# Reading an Antibody Interface on an Actinomycete Transcriptional Regulator

The target is a transcriptional regulator from Actinomycetes, perhaps one domain of it: MLLNLEQQTEGRGVGAVRLGVPVHSRRCVLRQQIGAFIEHRLGDPELTPAAIAEAHHISVRYLYQVFDTHQMTVAAWIRHCRLEHCHRDLADPRLRTRSIRAIASRWGFSDAAHFSRAFRAAYGMSPSDHRQLALGHG

The binder is an antibody Fv, a VH paired with a VL, and it starts as: VH: QVQLVQSGAEVKKPGASVKVSCKASGYNFIVLGISWVRQAPGQGLEWMGWITPRYGTTNYAQKLQGRVTMTTDTSTSTAYMELRSLRSDDTAVYYCARASEDEFGGFALWGRGTLVTVSS VL: DIQMTQSPSSVSASVGDRVTITCRASQGIDDDLAWYQQKPGKAPKLLIYAASSLASGVPSRFSGSGSGTDFTLTISSLQPEDFATYYCQQEHSSGYTFGGGTKVEIK

Modelled complex:
């Protein structure tokens, strides 16, 4: 139905819903597409703002404008998403035997000290302490 | 503009409580924890505790256990520190602080401080 | 909690002097140490993180060194704006604690 209304209004210029679609609605669609792109590639250490902008045929400057609703840089958002996956995996009993380094590396963290600091800054405890509390190990 | 904006100075009597606010702006409030640090006049810095806005988890300095409560309101991007049963030696400037978004080492972002004076 | 012992408690120095401040942790903290500068009436300012990494916008005359339990902040050539109080802080475990401070004052 919306596609039919869209086709109908482009040629007529009368107050149809499709002619009234604001620029921020198109930004919202693009933001969702970029969000899915990021989520799918979190484990790729080459996931950068430049790579994202290139994949979507936009400038890096426009990419940051799209992300201003997150109140953070694209790089910081990627890191947040990576940390959330690590936080979930560390609490997963099925991954109990995976090393903390292996979990961090799976989600794109290559530096163990940086990962540990970022994790503590976000969650108030080390990755090891989080796992111990979640899984009941001493 | 990334900043932490704290509530204004307060004067309290012994035995009262105080609740200091810290409003975050210019960054995503839920992704980094907030620490509270106080400094009595002429004294050093004393870490009071930490709260994680996303999960509401807290860790308080042992000295303050039982007298301090830290909370957040994610809808307003605001952290709160409440100190109960105030004594004259609780007179201090109270700071909220947060790590850097990029390096995460140390507290790179500080509020301007809130003076709390406890006097009879 | 990890105790942080900072020394000296104060130092009198002249512009151009090399100033060294030490901080000792009660147990090993790897490189999880930060240094701060504080001027009267102001919030602390981060100088050094991860024991030796210079924070953004901090002049290169500031440097940090050490690991484990013993750490040093060095100001290679003291400037008029460097007269302040300096604090170390551990961030190795929860219960992040500060050293007692070192006041650097004009001789």
């Amino acid at each position: 139905m919306l596609l039919n209304l869209e086709q109908q209004t482009e040629g007529r210029g009368v107050g149809a819903v499709r002619l009234g679609v604001p620029v921020h609605s198109r930004r919202c669609v693009l933001r969702q597409q970029i969000g899915a792109f990021i989520e799918h590639r979190l484990g790729d250490p080459e996931l950068t703002p430049a790579a994202i902008a290139e994949a979507h045929h936009i400038s890096v400057r426009y990419l940051y404008q799209v992300f201003d609703t997150h109140q953070m840089t694209v790089a910081a958002w990627i890191r947040h998403c990576r940390l959330e996956h690590c936080h979930r995996d560390l609490a997963d009993p099925r991954l109990r035997t995976r090393s903390i380094r292996a979990i961090a590396s799976r989600w794109g963290f290559s530096d163990a000290a940086h990962f540990s600091r970022a994790f503590r800054a976000a969650y108030g405890m080390s990755p090891s302490d989080h796992r111990q509390l979640a899984l009941g190990h001493g | 503009q990334v900043q932490l904006v704290q509530s204004g100075a307060e004067v309290k009597k012994p035995g009262a409580s105080v609740k200091v606010s810290c409003k975050a702006s210019g960054y995503n409030f839920i992704v980094l924890g907030i620490s509270w640090v106080r400094q009595a006049p002429g004294q050093g810095l004393e870490w009071m505790g930490w709260i994680t806005p996303r999960y509401g988890t807290t860790n308080y300095a042992q000295k303050l256990q039982g007298r301090v409560t830290m909370t957040t309101d994610t809808s307003t991007s605001t952290a709160y520190m409440e100190l109960r049963s105030l004594r004259s030696d609780d007179t201090a400037v109270y700071y909220c602080a947060r790590a850097s978004e990029d390096e995460f080492g140390g507290f790179a972002l500080w509020g301007r401080g809130t003076l709390v004076t406890v006097s009879s | 909690d990890i105790q942080m012992t900072q020394s000296p408690s104060s130092v009198s120095a002249s512009v151009g002097d090399r100033v060294t401040i030490t901080c000792r942790a009660s147990q090993g903290i790897d490189d999880d140490l930060a240094w701060y500068q504080q001027k009267p009436g102001k919030a602390p300012k981060l100088l050094i993180y991860a024991a030796s990494s210079l924070a953004s916008g901090v002049p290169s005359r500031f440097s940090g060194s050490g690991s484990g339990t013993d750490f040093t902040l060095t100001i290679s050539s003291l400037q008029p704006e460097d007269f302040a109080t300096y604090y170390c802080q551990q961030e190795h475990s929860s219960g992040y604690t500060f050293g007692g401070g070192t006041k650097v004052e004009i001789k």

Everything here, structures and outcomes alike, is computed; no experiment stands behind it. Residues are numbered sequentially along each chain.

Where does the antibody sit? On the target, helices supply H70, R79, H80, E84, H87, H114, R117, A118, R120, A121, A122 and Y123, while loops supply Q71, M72, G124 and M125. The surface is mixed: basic around R79, R117 and R120, acidic at E84, and small and nonpolar around A118 and A121.

In the starting model, VH does most of the work. V31 lies against target M72 and H80, and L32 against A121. W50 covers A121 and G124, R54 forms a salt bridge with E84, and Y55 hydrogen-bonds to E84. F104 rests among R79, H114, R117, A118 and A121. From VL, D32 pairs with R120.

## 1. VH N28I

What happens when N28, in CDR-H1, becomes isoleucine? N28I brings no clear predicted change, and the parent stays. In the parent, the N28 side chain hydrogen-bonds to the backbone of target H70 and rests on M72. I28 gives up that bond but keeps M72 and adds W77. Perhaps the added nonpolar contact offsets the lost polar one.

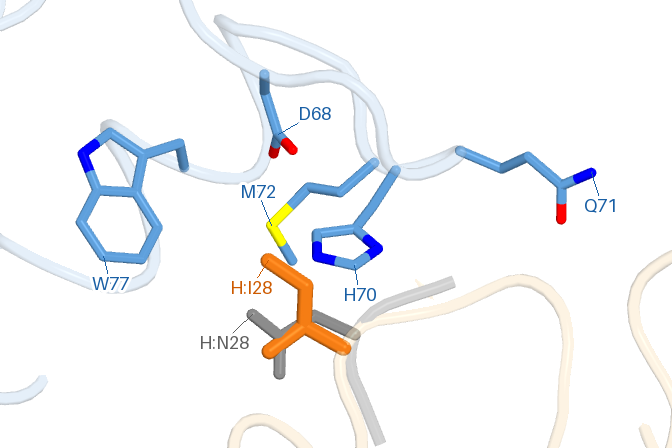
N28I in VH, with the old side chain gray, the new one orange, and target residues H70, Q71, M72 and W77 among those in blue. Dashes in these pictures mark polar contacts in a single prediction; a bond that most other predictions lack is treated as absent in the text.

## 2. VH G26Q

Can G26, at the start of CDR-H1, carry a long polar side chain? With G26Q the mutant shows a predicted loss, so the parent is kept. G26 only grazes target Q71. The mutant has no trustworthy modelled pose, so there are no new contacts to read. Glutamine's added bulk may be hard to place here.

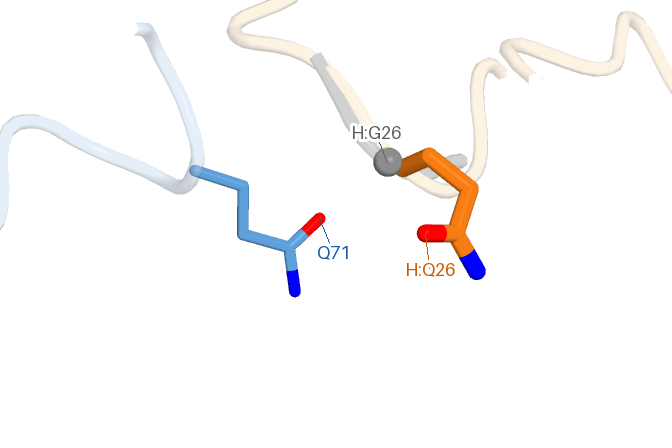
G26Q in VH, beside target residue Q71.

## 3. VH N28D

Back at position 28, what if the amide becomes an acid of nearly the same size? N28D is a predicted loss, and the parent remains. N28 bonds to the backbone of target H70 and touches M72, but the mutant's pose is too uncertain to show what D28 does. The negative charge may be the problem, since uncharged isoleucine holds level here.

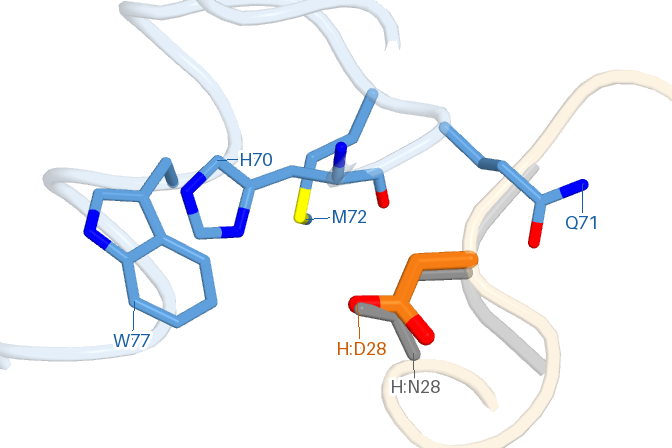
N28D in VH, laid onto the earlier design's pose, near target residues H70, Q71, M72 and W77.

## 4. VH R54M

Does R54, in CDR-H2, need its charge, or would a long nonpolar side chain serve? The change R54M gives a predicted loss; the parent stands. R54 lies along target E84 and forms a salt bridge with it. Methionine has no charge to offer E84, which probably matters, although the mutant's pose is again unreliable.

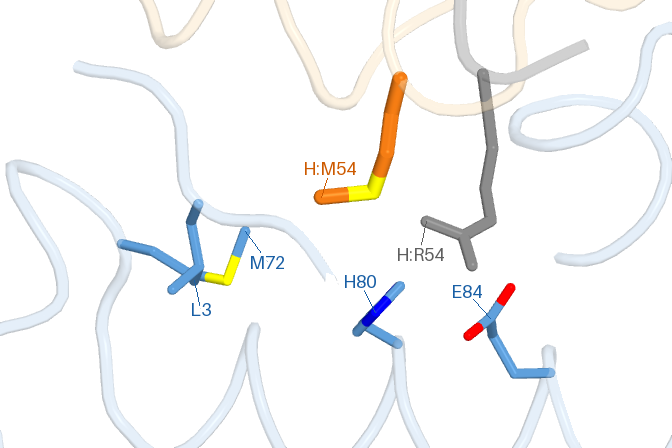
R54M in VH, near target residues L3, M72, H80 and E84.

## 5. VH D102K with VL E91Q

What if two acids go at once, D102 in CDR-H3 becoming lysine and E91 in CDR-L3 becoming glutamine? D102K and E91Q together bring a predicted gain, and this mutant becomes the parent. D102 merely brushes target H114, and K102 finds no lasting partner. Position 91 keeps its backbone hydrogen bond to R120. Elsewhere, D31 and D32 of VL now form salt bridges with target R117. These may help, but neither change can be credited alone.

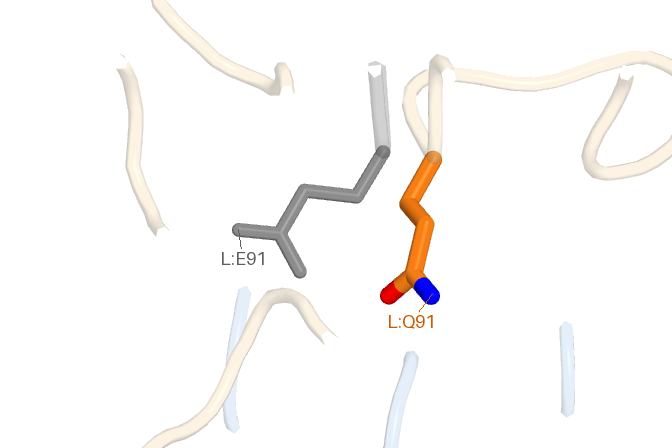
E91Q in VL, with no target residue close enough to be drawn.

## 6. VH G33I

G33, in CDR-H1, meets target A121 through backbone alone. What would a branched nonpolar side chain add? G33I yields a large predicted gain and becomes the parent. The backbone hydrogen bond to A121 survives, and I33 now also lies against A121, Y123 and G124. W50 shifts its contacts from A121 toward G124 and M125, while VL D32 loses its salt bridge with R117. The likeliest reason is the nonpolar surface that isoleucine covers.

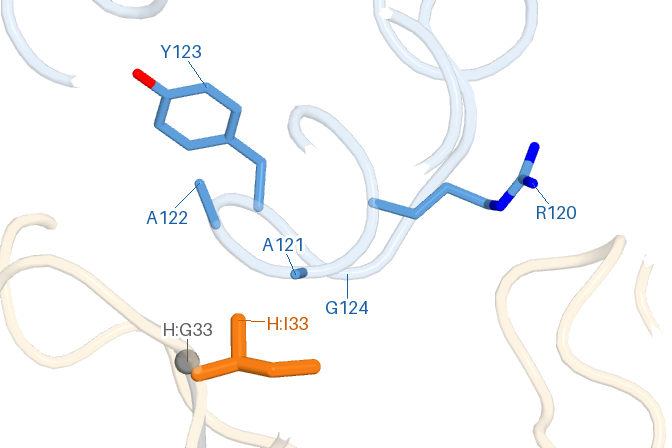
G33I in VH, among target residues R120, A121, A122, Y123 and G124.

## 7. VH E101D

Does it matter if an acid in CDR-H3 is shortened but keeps its charge? It seems so: E101D is a predicted gain, and the mutant is carried forward as the parent. E101 skims target M72, T73, A76 and R79, whereas D101 skims only R79. Nearby, A99 picks up contact with A121 as F104 gives it up. These small exchanges don't explain the gain.

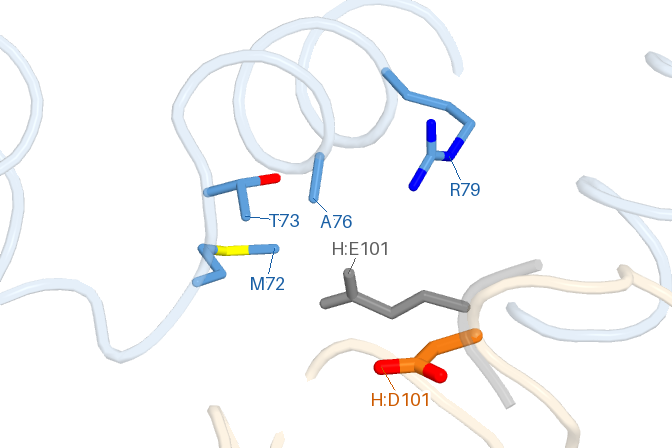
E101D in VH, near target residues M72, T73, A76 and R79.

## 8. VH F104Y with VL A50W

Now two aromatic changes arrive together: F104Y in CDR-H3 and A50W in CDR-L2. Do a hydroxyl and a large ring help? The pair gives a predicted loss, and the parent stays. Y104 gains a hydrogen bond to target R79 and still lies against H114, R117 and A118, now with A121 as well. W50 of VL touches R117, just as A50 does. A99 of VH loses A121, but the contacts don't settle the cause, and neither change can be singled out.

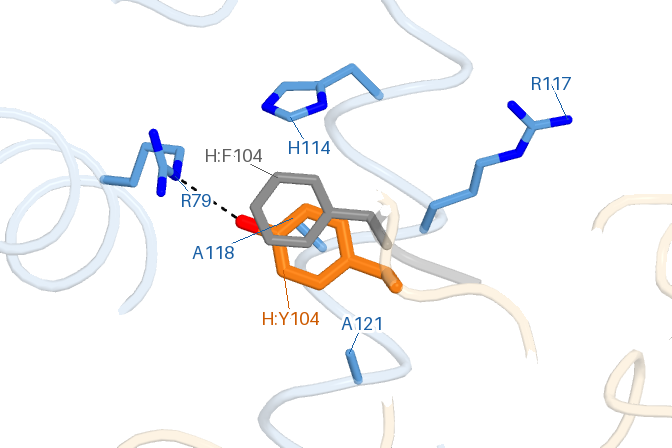
F104Y in VH, near target residues R79, H114, R117, A118 and A121.

## 9. VH I33G

What if position 33 goes back to glycine, with everything else in the parent left alone? I33G causes a large predicted loss, so the parent keeps its isoleucine. The backbone bond to target A121 remains, but the side-chain contacts with A121, Y123 and G124 vanish. New backbone hydrogen bonds from D101 to R79 and from E103 to R117 don't make up for it. Lost nonpolar cover is again the plausible reason.

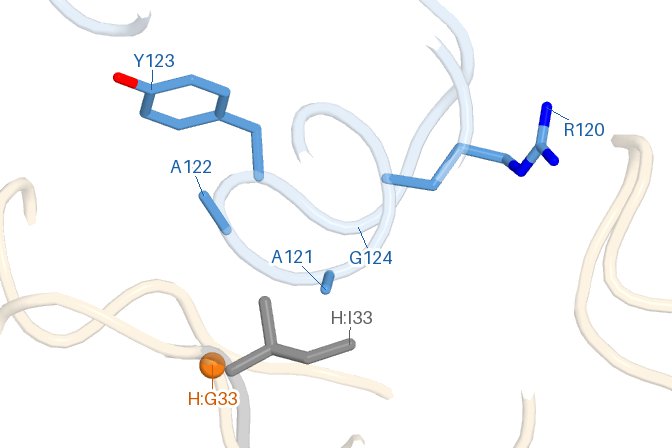
I33G in VH, among target residues R120, A121, A122, Y123 and G124.

## 10. VH Y27H with VL Y96L

Suppose two tyrosines change together, Y27H in CDR-H1 and Y96L in CDR-L3. Can the interface spare them? Not both, by this model: the result is a predicted loss, and the parent holds. Y27 grazes target Q71, and H27 grazes H70 instead. Y96 matters more on paper, since its side chain hydrogen-bonds to the backbone of G124 and rests against it, while L96 makes no lasting contact. Leucine cannot replace that hydrogen bond, but the pairing leaves the blame unassigned.

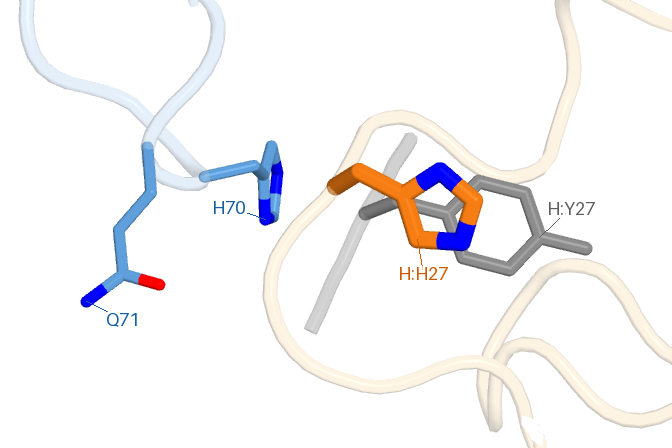
Y27H in VH, near target residues H70 and Q71.

## 11. VL D30S

Is the acid at D30, in CDR-L1, doing anything? D30S leaves the prediction essentially level, and the parent is unchanged. Neither D30 nor S30 has a lasting contact with the target, which fits the flat result.

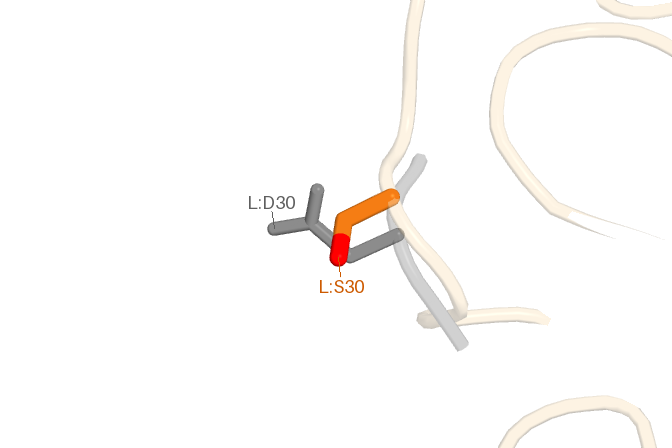
D30S in VL, with no target residue close enough to be drawn.

## 12. VH N28I, on the current parent

Would N28I behave as it did before, now that the parent differs elsewhere? This time it is a predicted loss, and N28 stays. In this parent, N28 bonds through its side chain to the backbone of target H70 and through its own backbone to Q71, and it touches M72. I28 lies against all three residues but makes neither hydrogen bond. Losing that polar contact may cost more in this setting, though why the setting matters is unclear.

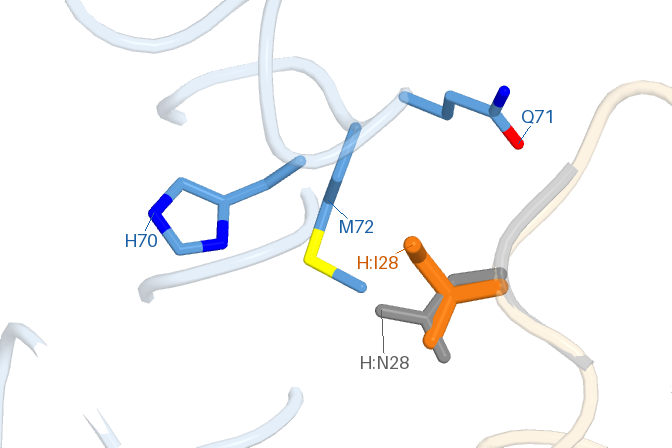
N28I in VH, near target residues H70, Q71 and M72.

## 13. VH A99L

A99, in CDR-H3, sits against target A121. Would a larger nonpolar side chain there do better? A99L is a large predicted loss, and the parent is retained. L99 still touches A121, and F104 gains contact with it too, so the contact list doesn't explain the fall. Crowding by the bulkier leucine is one possibility.

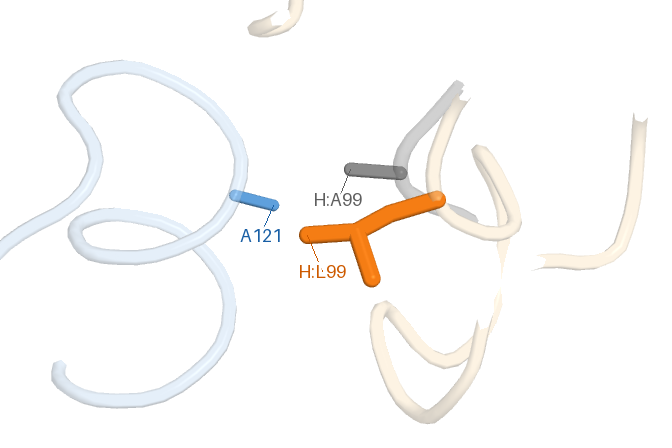
A99L in VH, beside target residue A121.

## 14. VL H92Q

Finally, does H92, in CDR-L3, need its ring? H92Q makes no real predicted difference, and the parent stays as it is. Both H92 and Q92 only skim target R120. Elsewhere, D32 of VL gains a salt bridge with R117 and S94 reaches M125, yet the prediction doesn't move.

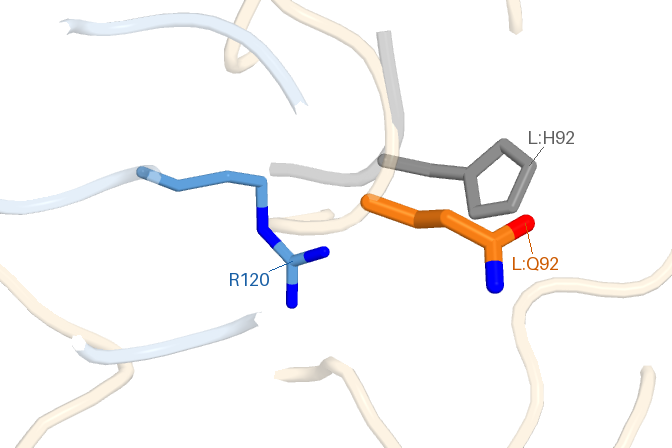
H92Q in VL, beside target residue R120.

## What this target wants from a binder

The best design is the parent that emerges from the seventh mutant, carrying D102K, G33I and E101D in VH and E91Q in VL. Its predicted gain over the start is large: VH: QVQLVQSGAEVKKPGASVKVSCKASGYNFIVLIISWVRQAPGQGLEWMGWITPRYGTTNYAQKLQGRVTMTTDTSTSTAYMELRSLRSDDTAVYYCARASDKEFGGFALWGRGTLVTVSS VL: DIQMTQSPSSVSASVGDRVTITCRASQGIDDDLAWYQQKPGKAPKLLIYAASSLASGVPSRFSGSGSGTDFTLTISSLQPEDFATYYCQQQHSSGYTFGGGTKVEIK

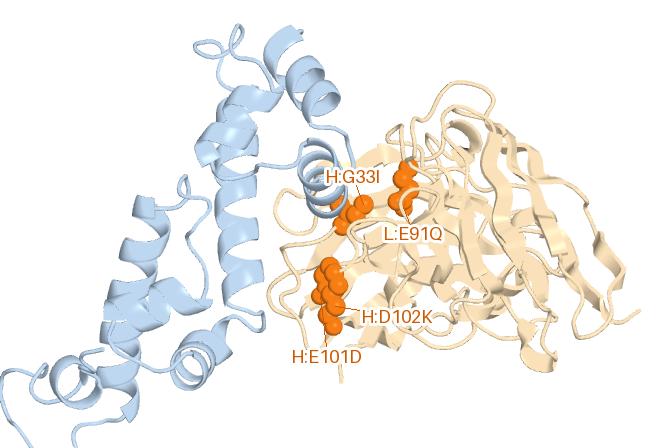
The whole final complex, target pale blue and binder pale orange, with side chains that differ from the start as orange spheres.

The clearest lesson is at VH 33. The predictions favor isoleucine over glycine in both directions of the swap, with nonpolar cover over target A121, Y123 and G124. At VH 54 they favor arginine, whose positive charge suits E84, over methionine.

VH 28 favors a neutral side chain. Asparagine is the safer choice, aspartate fares worse, and isoleucine's result depends on the rest of the design. VH 26 favors glycine over glutamine, and VH 99 favors alanine over leucine, so added bulk is best avoided at both.

At VH 101, aspartate is preferred to glutamate, for reasons the contacts don't reveal. Other lessons stay tentative because changes came in pairs: K102 with Q91 is favorable, while replacing F104 along with VL A50, or Y27 along with VL Y96, is not. VL 30 and 92 look tolerant of the changes tried. VH V31, L32, W50 and Y55 and VL D32 also line the modelled interface, but they are never varied here, so their importance remains an inference.